Target, a bacterial head-tail adaptor protein: MAEPFIDPALFAEFNNVQIQIVRDGQGTDNGRGVKKPGAPVVVLELQGAQEWELSESDTQGLTGEEIRLMKKVRMNAYYPELTEKMTAIVDGVEHNIVLAGHDGSKSCSLLTLRRVKG

Starting binder, a nanobody: QVQLVESGGGLVQPGGSLRLSCAASGFTSRFGNFGWFRQDPGKEREFVAALSGLYGSTAYADSVKGRFTISRDNAKNTLYLQMNNPKPEDTAVYYCARSETVYLGKNPGDYEYWGQGTQVTVSS

Predicted complex (target, then binder):
Amino acid sequence: MAEPFIDPALFAEFNNVQIQIVRDGQGTDNGRGVKKPGAPVVVLELQGAQEWELSESDTQGLTGEEIRLMKKVRMNAYYPELTEKMTAIVDGVEHNIVLAGHDGSKSCSLLTLRRVKG
Amino acid sequence: QVQLVESGGGLVQPGGSLRLSCAASGFTSRFGNFGWFRQDPGKEREFVAALSGLYGSTAYADSVKGRFTISRDNAKNTLYLQMNNPKPEDTAVYYCARSETVYLGKNPGDYEYWGQGTQVTVSS
Repeated sequence: MAEPFIDPALFAEFNNVQIQIVRDGQGTDNGRGVKKPGAPVVVLELQGAQEWELSESDTQGLTGEEIRLMKKVRMNAYYPELTEKMTAIVDGVEHNIVLAGHDGSKSCSLLTLRRVKG
Repeated sequence: QVQLVESGGGLVQPGGSLRLSCAASGFTSRFGNFGWFRQDPGKEREFVAALSGLYGSTAYADSVKGRFTISRDNAKNTLYLQMNNPKPEDTAVYYCARSETVYLGKNPGDYEYWGQGTQVTVSS
């Protein structure tokens, strides 16, 4: 009998996380100034993104409490459209994107995140 | 500071309708879920309805399906519970709740923030 494509225990061993990337939708301009954002748009969803180790440069100058709110996530590919203005939801928890970076060869995106509390 | 304030409760006739409102403010998270719960004196809070802040999907307790509708006005940061065809057993204090997570929860422990409640009384 064929096994499932991905074993849940294997996910736990690789620190896999579920992640969604969300932006504001296109709003309507009333011709008078401030544009209101539309409904949120999920631009990317991955089941197998990986929690990645924070570097010393990621945490430079931060307190231990601030570091507890930080997370780094390695994506399965390079997504140049991702920006720091977007929101990451990791395992159901909202994070600000502090840096939408990549590895040196641009083979994958590396997102530095800070949990939103409140 | 995080605040949820319910309004719109009161006396309603069976078969009538009533709309509850929940004014929400002070949240930094954008995509958390909202819920409505209700409670009789001396009992646990009971799930009524939930709305996903991210996906817009809804869930309802079986006892209210087809009669109650949860909805939200994003521009006003206001959550609603439209109560159609209420029954005497719907009499309770109704609570608005908010969760920081995007996964819909039906248990009171899934929600971190609560309003003070509004009384709904369905005459017999």

The site spans target strands bearing Gln18, Val22, Asp24, Pro40, Thr87, Ile89 and Glu94, a turn at Asp91 and Gly92, and the chain's end, Arg115 to Gly118. Numbering is sequential along each chain, not by an antibody scheme. All structures and binding changes here come from computer prediction, not measurement.

The binder's CDR1 loop hydrogen-bonds to the target's tail through Thr28 and Ser29, pairs Arg30 with target Asp24, and rests Phe31 on the strands. In CDR2, Leu54 touches target Val22. In CDR3, Glu100 pairs with target Arg115, while Val102 and Tyr103 meet the turn. Every mutation is in the binder, and each mutant is built on and compared with the baseline, the best design so far.

Q: Is p.Tyr55Val/p.Tyr113Asp predicted to be better, worse or a tie?

A: Worse. Both binder tyrosines are peripheral: Tyr55 grazes target Gln20, Val42 and Glu45, and Tyr113 grazes target Gly118. Neither replacement makes steady contact. Binder Glu100 also lets go of target Gly118, though binder Arg98 gains a hydrogen bond there. These shifts do not clearly explain the loss.

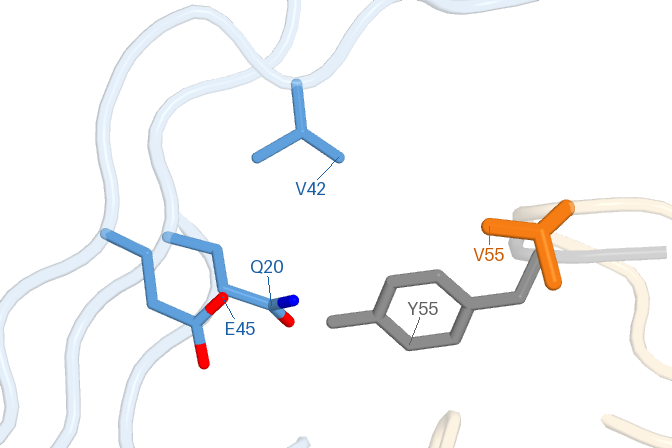
Close-up of p.Tyr55Val near target Gln20, Val42 and Glu45, with the old side chain gray, the new one orange and target residues blue. Dashes in these pictures mark polar contacts in a single prediction; the description keeps to bonds found in a majority of the models.

Q: Does p.Arg30Gly/p.Phe31Leu sacrifice predicted binding strength?

A: Yes, a great deal, and no reliable complex emerges. Glycine cannot replace binder Arg30's salt bridge to target Asp24, and leucine offers less surface than the Phe31 ring that covers target Val22, Pro40, Thr87 and Glu94. Either loss could contribute.

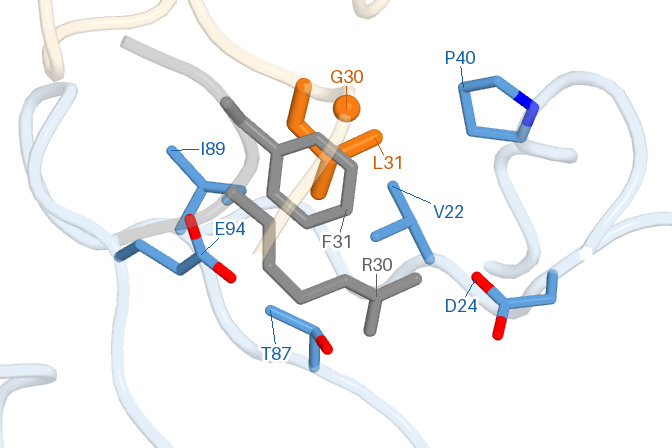
p.Arg30Gly/p.Phe31Leu with target Val22, Asp24, Pro40 and Glu94.

Q: May I ask whether p.Leu54Tyr/p.Tyr113Arg reduces the binder's modelled hold?

A: Yes, sharply, leaving its placement uncertain. Binder Leu54 makes a nonpolar contact with target Val22, where a longer, rigid tyrosine may fit poorly. Arg113, however, also adds positive charge near the target's basic tail, so the cause is unresolved.

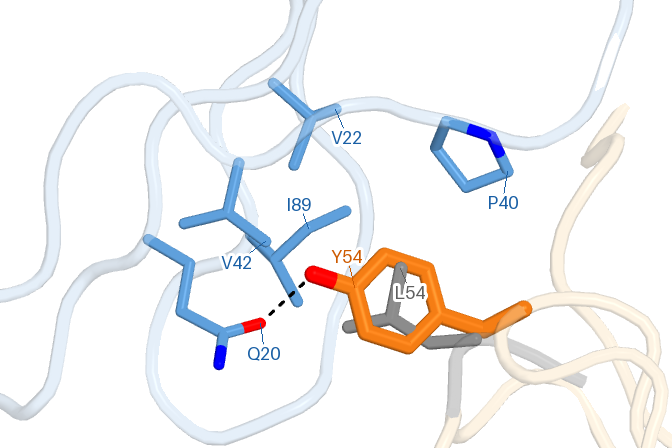
p.Leu54Tyr with target Val22, Pro40 and Val42.

Q: Is p.Phe31His expected to keep, gain or lose binding?

A: It is likely to lose heavily, with no convincing docked arrangement. This lone mutation isolates binder position 31. Histidine retains a ring but is smaller and more polar, which suggests that the patch around target Val22 and Pro40 needs hydrophobic cover.

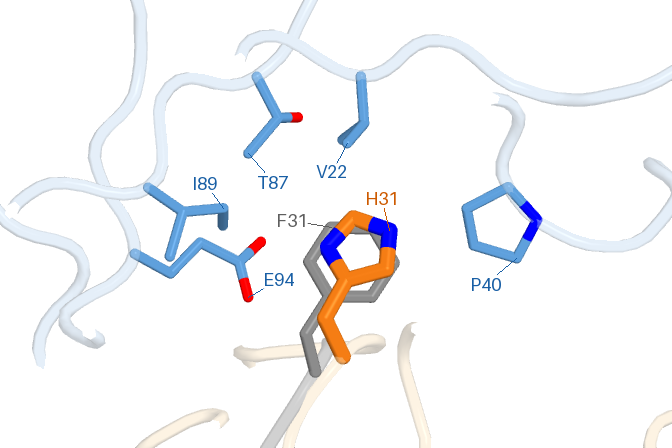
p.Phe31His with target Val22, Pro40, Thr87 and Ile89.

Q: How would you tag the prediction for p.Ser29Gly/p.Tyr55Asp/p.Thr101Asn/p.Val102Ile: better, worse or tie?

A: Tie, so the baseline stays. Binder Gly29 loses serine's hydrogen bonds to target Gly118, and Asp55 makes no lasting contact. Binder Asn101 settles more closely against target Gly92, while Ile102 preserves valine's backbone bond to it and its contact with target Ile89. Gains and losses may cancel.

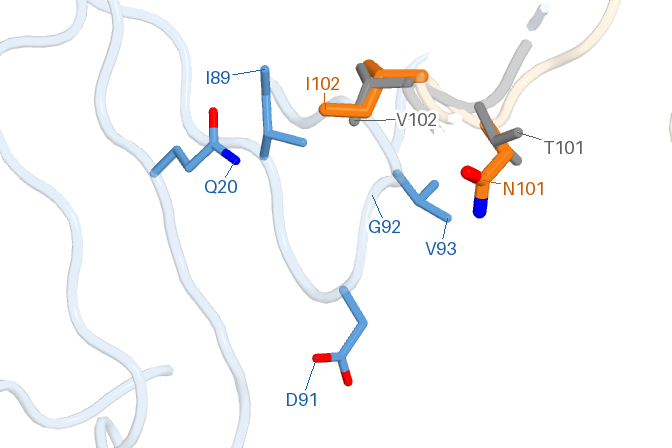
p.Thr101Asn/p.Val102Ile with target Ile89, Asp91, Gly92 and Val93.

Q: Does p.Ser29Glu/p.Phe31Leu cost binding strength in the prediction?

A: Yes, strength is sacrificed. Binder Glu29 leans on target Val116 and Gly118 without serine's hydrogen bonds, and binder Thr28 and Glu100 lose bonds to Gly118 too. Binder Leu31 keeps its backbone bond to target Glu94 and reaches Ile89, but gives up Val22 and Thr87. Leucine can therefore dock here, with Arg30 present, though its share of the loss is unknown.

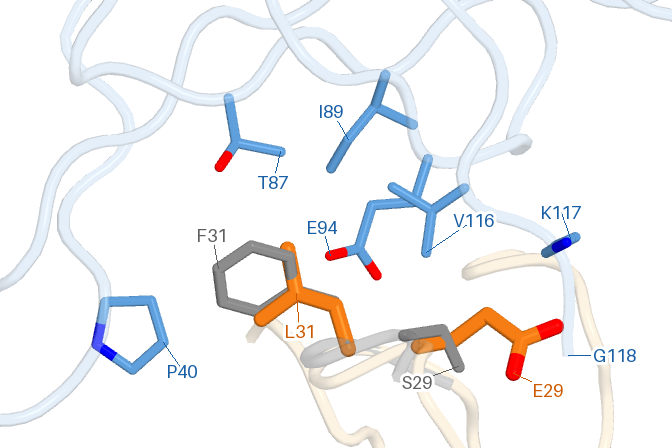
p.Ser29Glu/p.Phe31Leu with target Pro40, Ile89, Glu94 and Gly118.

Q: Might p.Phe31Trp/p.Tyr55Met/p.Tyr103Asn/p.Tyr113Asn loosen the computed hold?

A: Yes, greatly, and no dependable binding position is found. Tryptophan may be too bulky for binder Phe31's place on the strands. Asparagine is much shorter than binder Tyr103, which hydrogen-bonds to target Gln18 and lies against the turn. With the peripheral tyrosines also replaced, no single mutation can be blamed.

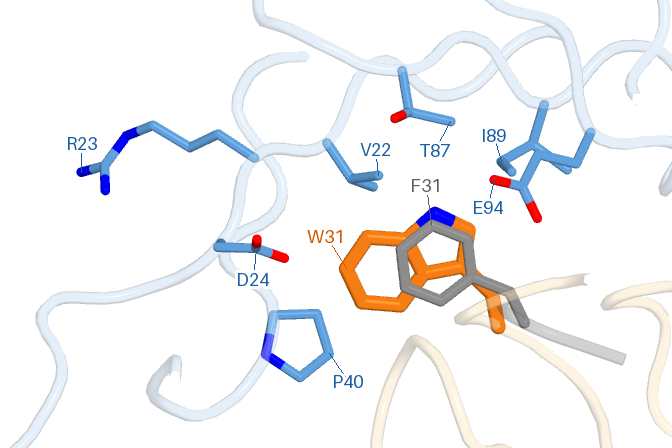
p.Phe31Trp with target Val22, Asp24, Pro40 and Thr87.

Q: Should we expect p.Phe34Met/p.Tyr55Asn to keep, gain or lose binding?

A: It is likely to gain, and both mutations enter the baseline. Binder position 34 has no steady target contact before or after, Asn55 drops tyrosine's glancing contacts, and binder Glu100 releases target Gly118. The contacts do not explain the gain, though an effect on loop shape is possible.

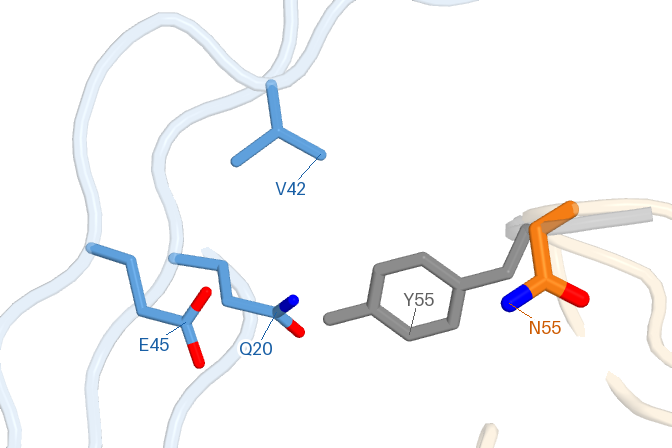
p.Tyr55Asn with target Gln20, Val42 and Glu45.

Q: Better, worse or tie: what is predicted for p.Phe31Tyr/p.Glu100Asp?

A: Tie, and neither mutation is kept. Binder Tyr31 still covers target Val22, Pro40 and Thr87 and adds a hydrogen bond to target Asp24. The shorter binder Asp100 loses the salt bridge to target Arg115, meeting Lys117 and Gly118 instead. A six-membered ring seems to suit position 31, with room for a hydroxyl.

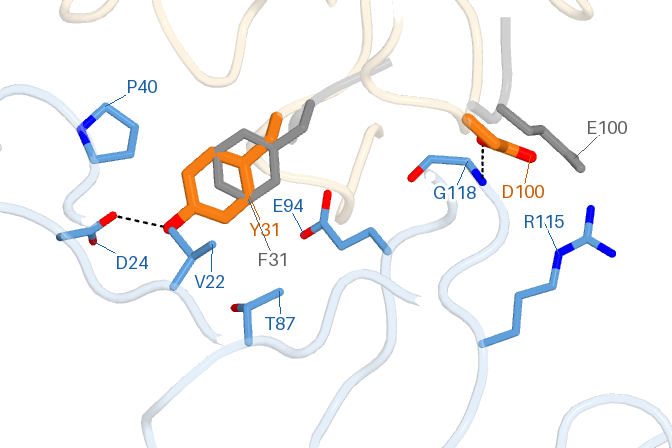
p.Phe31Tyr/p.Glu100Asp with target Val22, Asp24, Arg115 and Gly118.

Q: Is predicted strength sacrificed by p.Phe31Ile/p.Val102Leu?

A: Yes, severely, and the docking becomes unreliable. Both replacements are hydrophobic, so shape may be the problem. Isoleucine lacks binder Phe31's flat face, and leucine branches farther out than binder Val102, which sits against target Ile89 and Gly92.

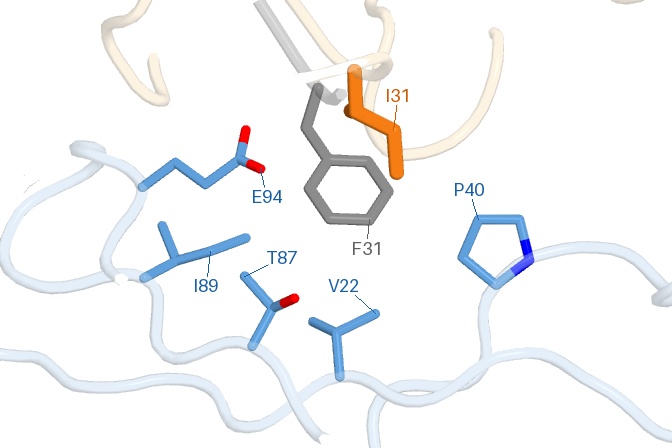
p.Phe31Ile, overlaid on the baseline pose, with target Val22, Pro40 and Thr87.

Q: May I ask if p.Thr28Leu/p.Ser29Tyr/p.Glu100Asn/p.Tyr103His weakens the modelled hold?

A: Yes, by a wide margin, with no trustworthy complex. Binder Thr28 and Ser29 lose the small hydroxyl side chains that bond to the target's tail. Neutral Asn100 cannot form a salt bridge with target Arg115, and His103 may fall short of target Gln18. Their separate effects are unknown.

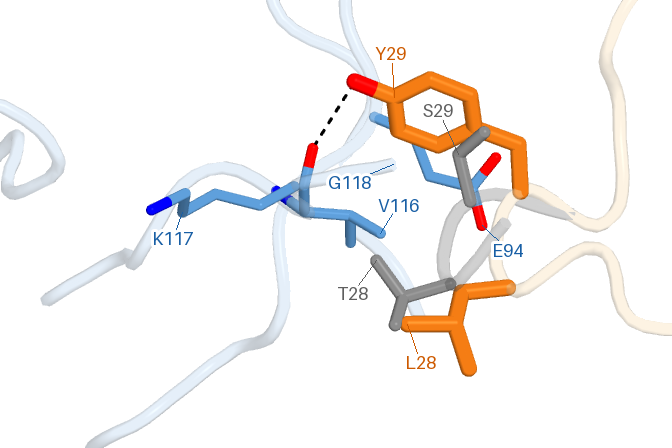
p.Thr28Leu/p.Ser29Tyr with target Val116, Lys117 and Gly118.

Q: Would p.Thr28Asn/p.Arg30His/p.Phe31Asn/p.Val102Ile be expected to keep, gain or lose binding?

A: It is likely to lose a great deal, and its position on the target is unsettled. Binder Ile102 has already appeared in a tie, so suspicion falls on CDR1. There, His30 is a poor substitute in the salt bridge to target Asp24, and Asn31 puts a small polar group on a largely nonpolar patch.

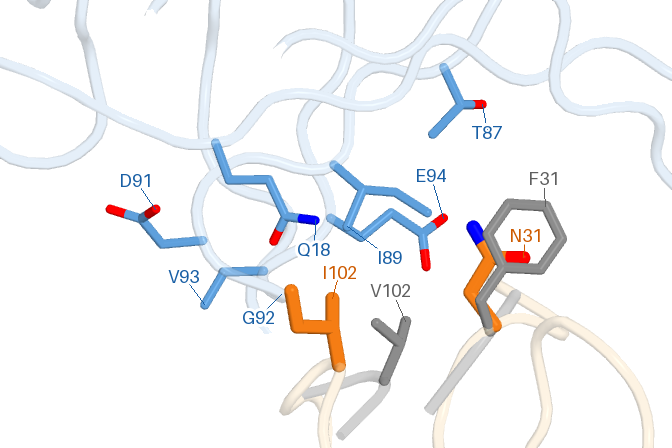
p.Phe31Asn/p.Val102Ile, overlaid on the baseline pose, with target Thr87, Ile89, Gly92 and Glu94.

Q: Which tag fits the prediction for p.Gly53Leu: better, worse or tie?

A: Better, and it joins the baseline. Neither glycine nor leucine steadily touches the target, but the surroundings shift. Binder Leu54 trades target Ile89 for Val42, binder Phe31 picks up Ile89, and binder Glu100 regains its bond to target Gly118. Replacing a flexible glycine may steady CDR2 and help position its neighbors.

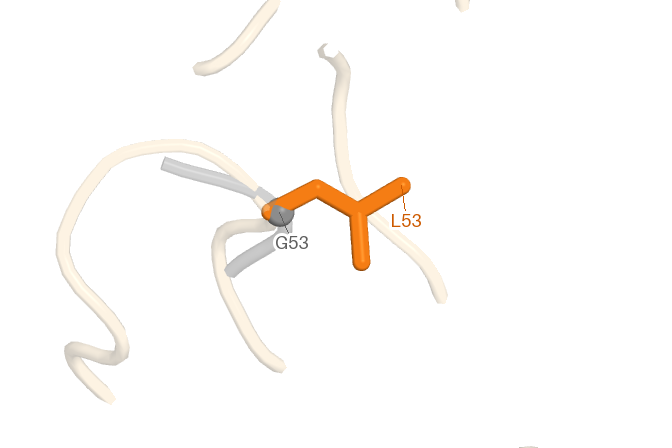
p.Gly53Leu, with no target residue close enough to be drawn.

Q: Does p.Phe31Tyr/p.Glu100Phe/p.Val102Ile/p.Tyr103Asn give up predicted strength?

A: Yes, a large amount, and no credible binding mode remains. Binder Tyr31 and Ile102 have each featured in a tie, making the other mutations likelier causes. Phe100 removes the negative charge facing target Arg115, while Asn103 removes the ring lying on target Asp91 and Gly92.

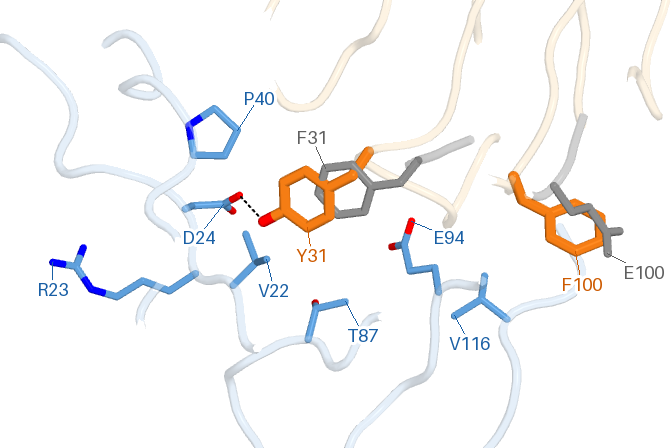
p.Phe31Tyr/p.Glu100Phe with target Val22, Asp24, Glu94 and Val116.

Q: Could you tell me whether p.Asn33Ala/p.Ser52Asn/p.Thr101Asn/p.Val102Ile reduces the computed hold?

A: No, the predicted hold becomes firmer, and all four are carried forward. Where binder Thr101 only brushes the turn, Asn101 hydrogen-bonds to the backbone of target Asp91 and rests on Gly92 and Val93. Binder Ile102 keeps the backbone bond to target Gly92 but leaves Ile89, and binder Tyr103 loses its own bond to Gly92. Binder positions 33 and 52 make no steady contact. Asn101 is an appealing explanation, but the same CDR3 pair appeared in an earlier tie, so credit stays with the group.

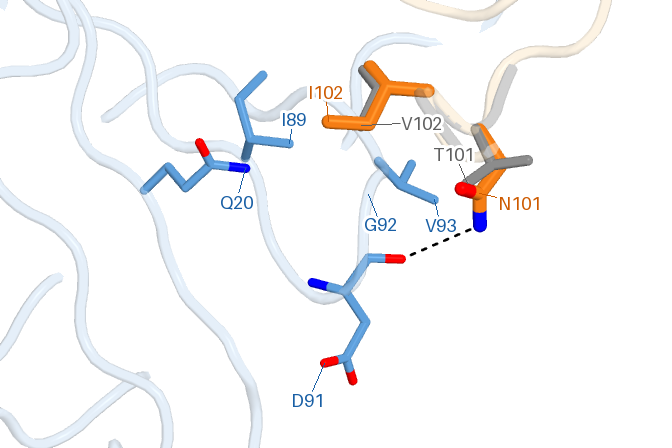
p.Thr101Asn/p.Val102Ile with target Ile89, Asp91, Gly92 and Val93.

Q: Is p.Phe27Leu/p.Arg30Ile/p.Leu54Ile/p.Ile102Arg expected to keep, gain or lose binding?

A: It is likely to lose badly, with no secure placement. Binder Ile30 cannot pair with target Asp24, and Arg102 brings a long, charged chain to the close contact at target Gly92. Binder Leu27 and Ile54 also reshape the groups touching target Gly118 and the Val22–Pro40 patch, respectively. Any of these could matter.

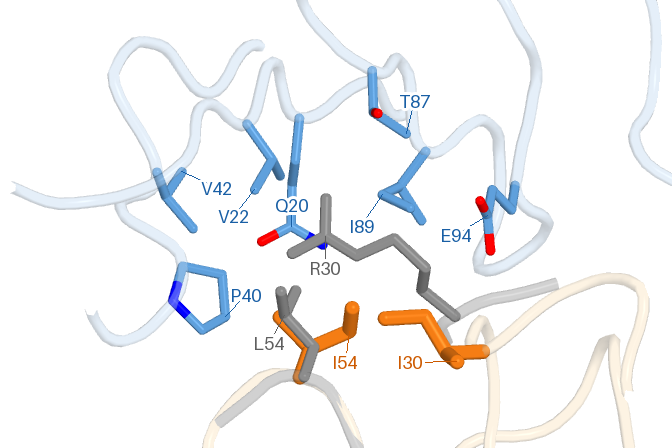
p.Arg30Ile/p.Leu54Ile, overlaid on the baseline pose, with target Val22, Pro40 and Glu94.

Q: Is the prediction for p.Ser29Gly/p.Tyr103Asp/p.Leu104Pro/p.Asn107Ser better, worse or a tie?

A: Tie, and the baseline stands. Binder Gly29 retains the backbone bond to target Gly118, and binder Tyr113 gains a bond there. Binder Asp103 gives up tyrosine's contacts with target Gln18 and the turn, while positions 104 and 107 still make no steady contact. Tyr103 thus seems dispensable in this setting, which cautions against blaming it for earlier losses.

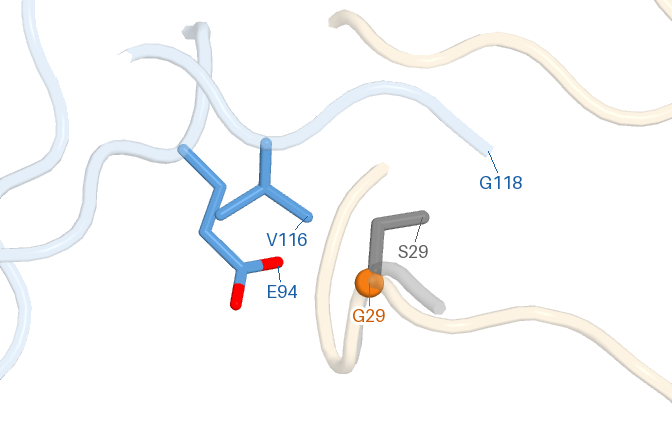
p.Ser29Gly with target Glu94, Val116 and Gly118.

The best design overall carries p.Asn33Ala/p.Phe34Met/p.Ser52Asn/p.Gly53Leu/p.Tyr55Asn/p.Thr101Asn/p.Val102Ile. It is predicted to bind far better than the start, with a confidently modelled interface.

Final sequence: QVQLVESGGGLVQPGGSLRLSCAASGFTSRFGAMGWFRQDPGKEREFVAALNLLNGSTAYADSVKGRFTISRDNAKNTLYLQMNNPKPEDTAVYYCARSENIYLGKNPGDYEYWGQGTQVTVSS

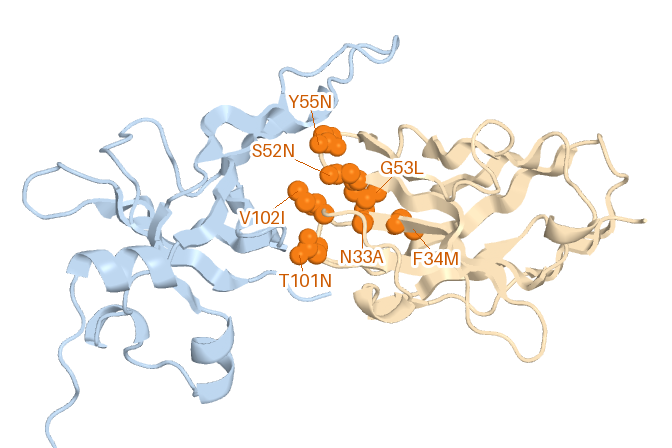
The whole final complex, with the target pale blue, the binder pale orange and side chains that differ from the start as orange spheres.

The predictions favor a six-membered aromatic ring at binder position 31, covering target Val22, Pro40, Thr87 and Ile89, with Leu54 alongside. They favor Arg30 opposite target Asp24, and an acidic residue at binder position 100, where the final glutamate pairs with target Arg115 and Lys117. At the target's tail they favor small residues at binder positions 28 and 29, whose backbones bond to Gly118. At the turn they favor valine or isoleucine at binder position 102, bonded by its backbone to target Gly92, with Asn101 beside it in the best design.

The clearest thing to avoid is histidine at binder position 31. Mutants with other departures from phenylalanine or tyrosine there also fare poorly, as do those that replace Arg30 or Leu54 or neutralize position 100, though always alongside other mutations. Positions just outside the interface deserve attention too, since Leu53 improves predicted binding without any steady contact of its own.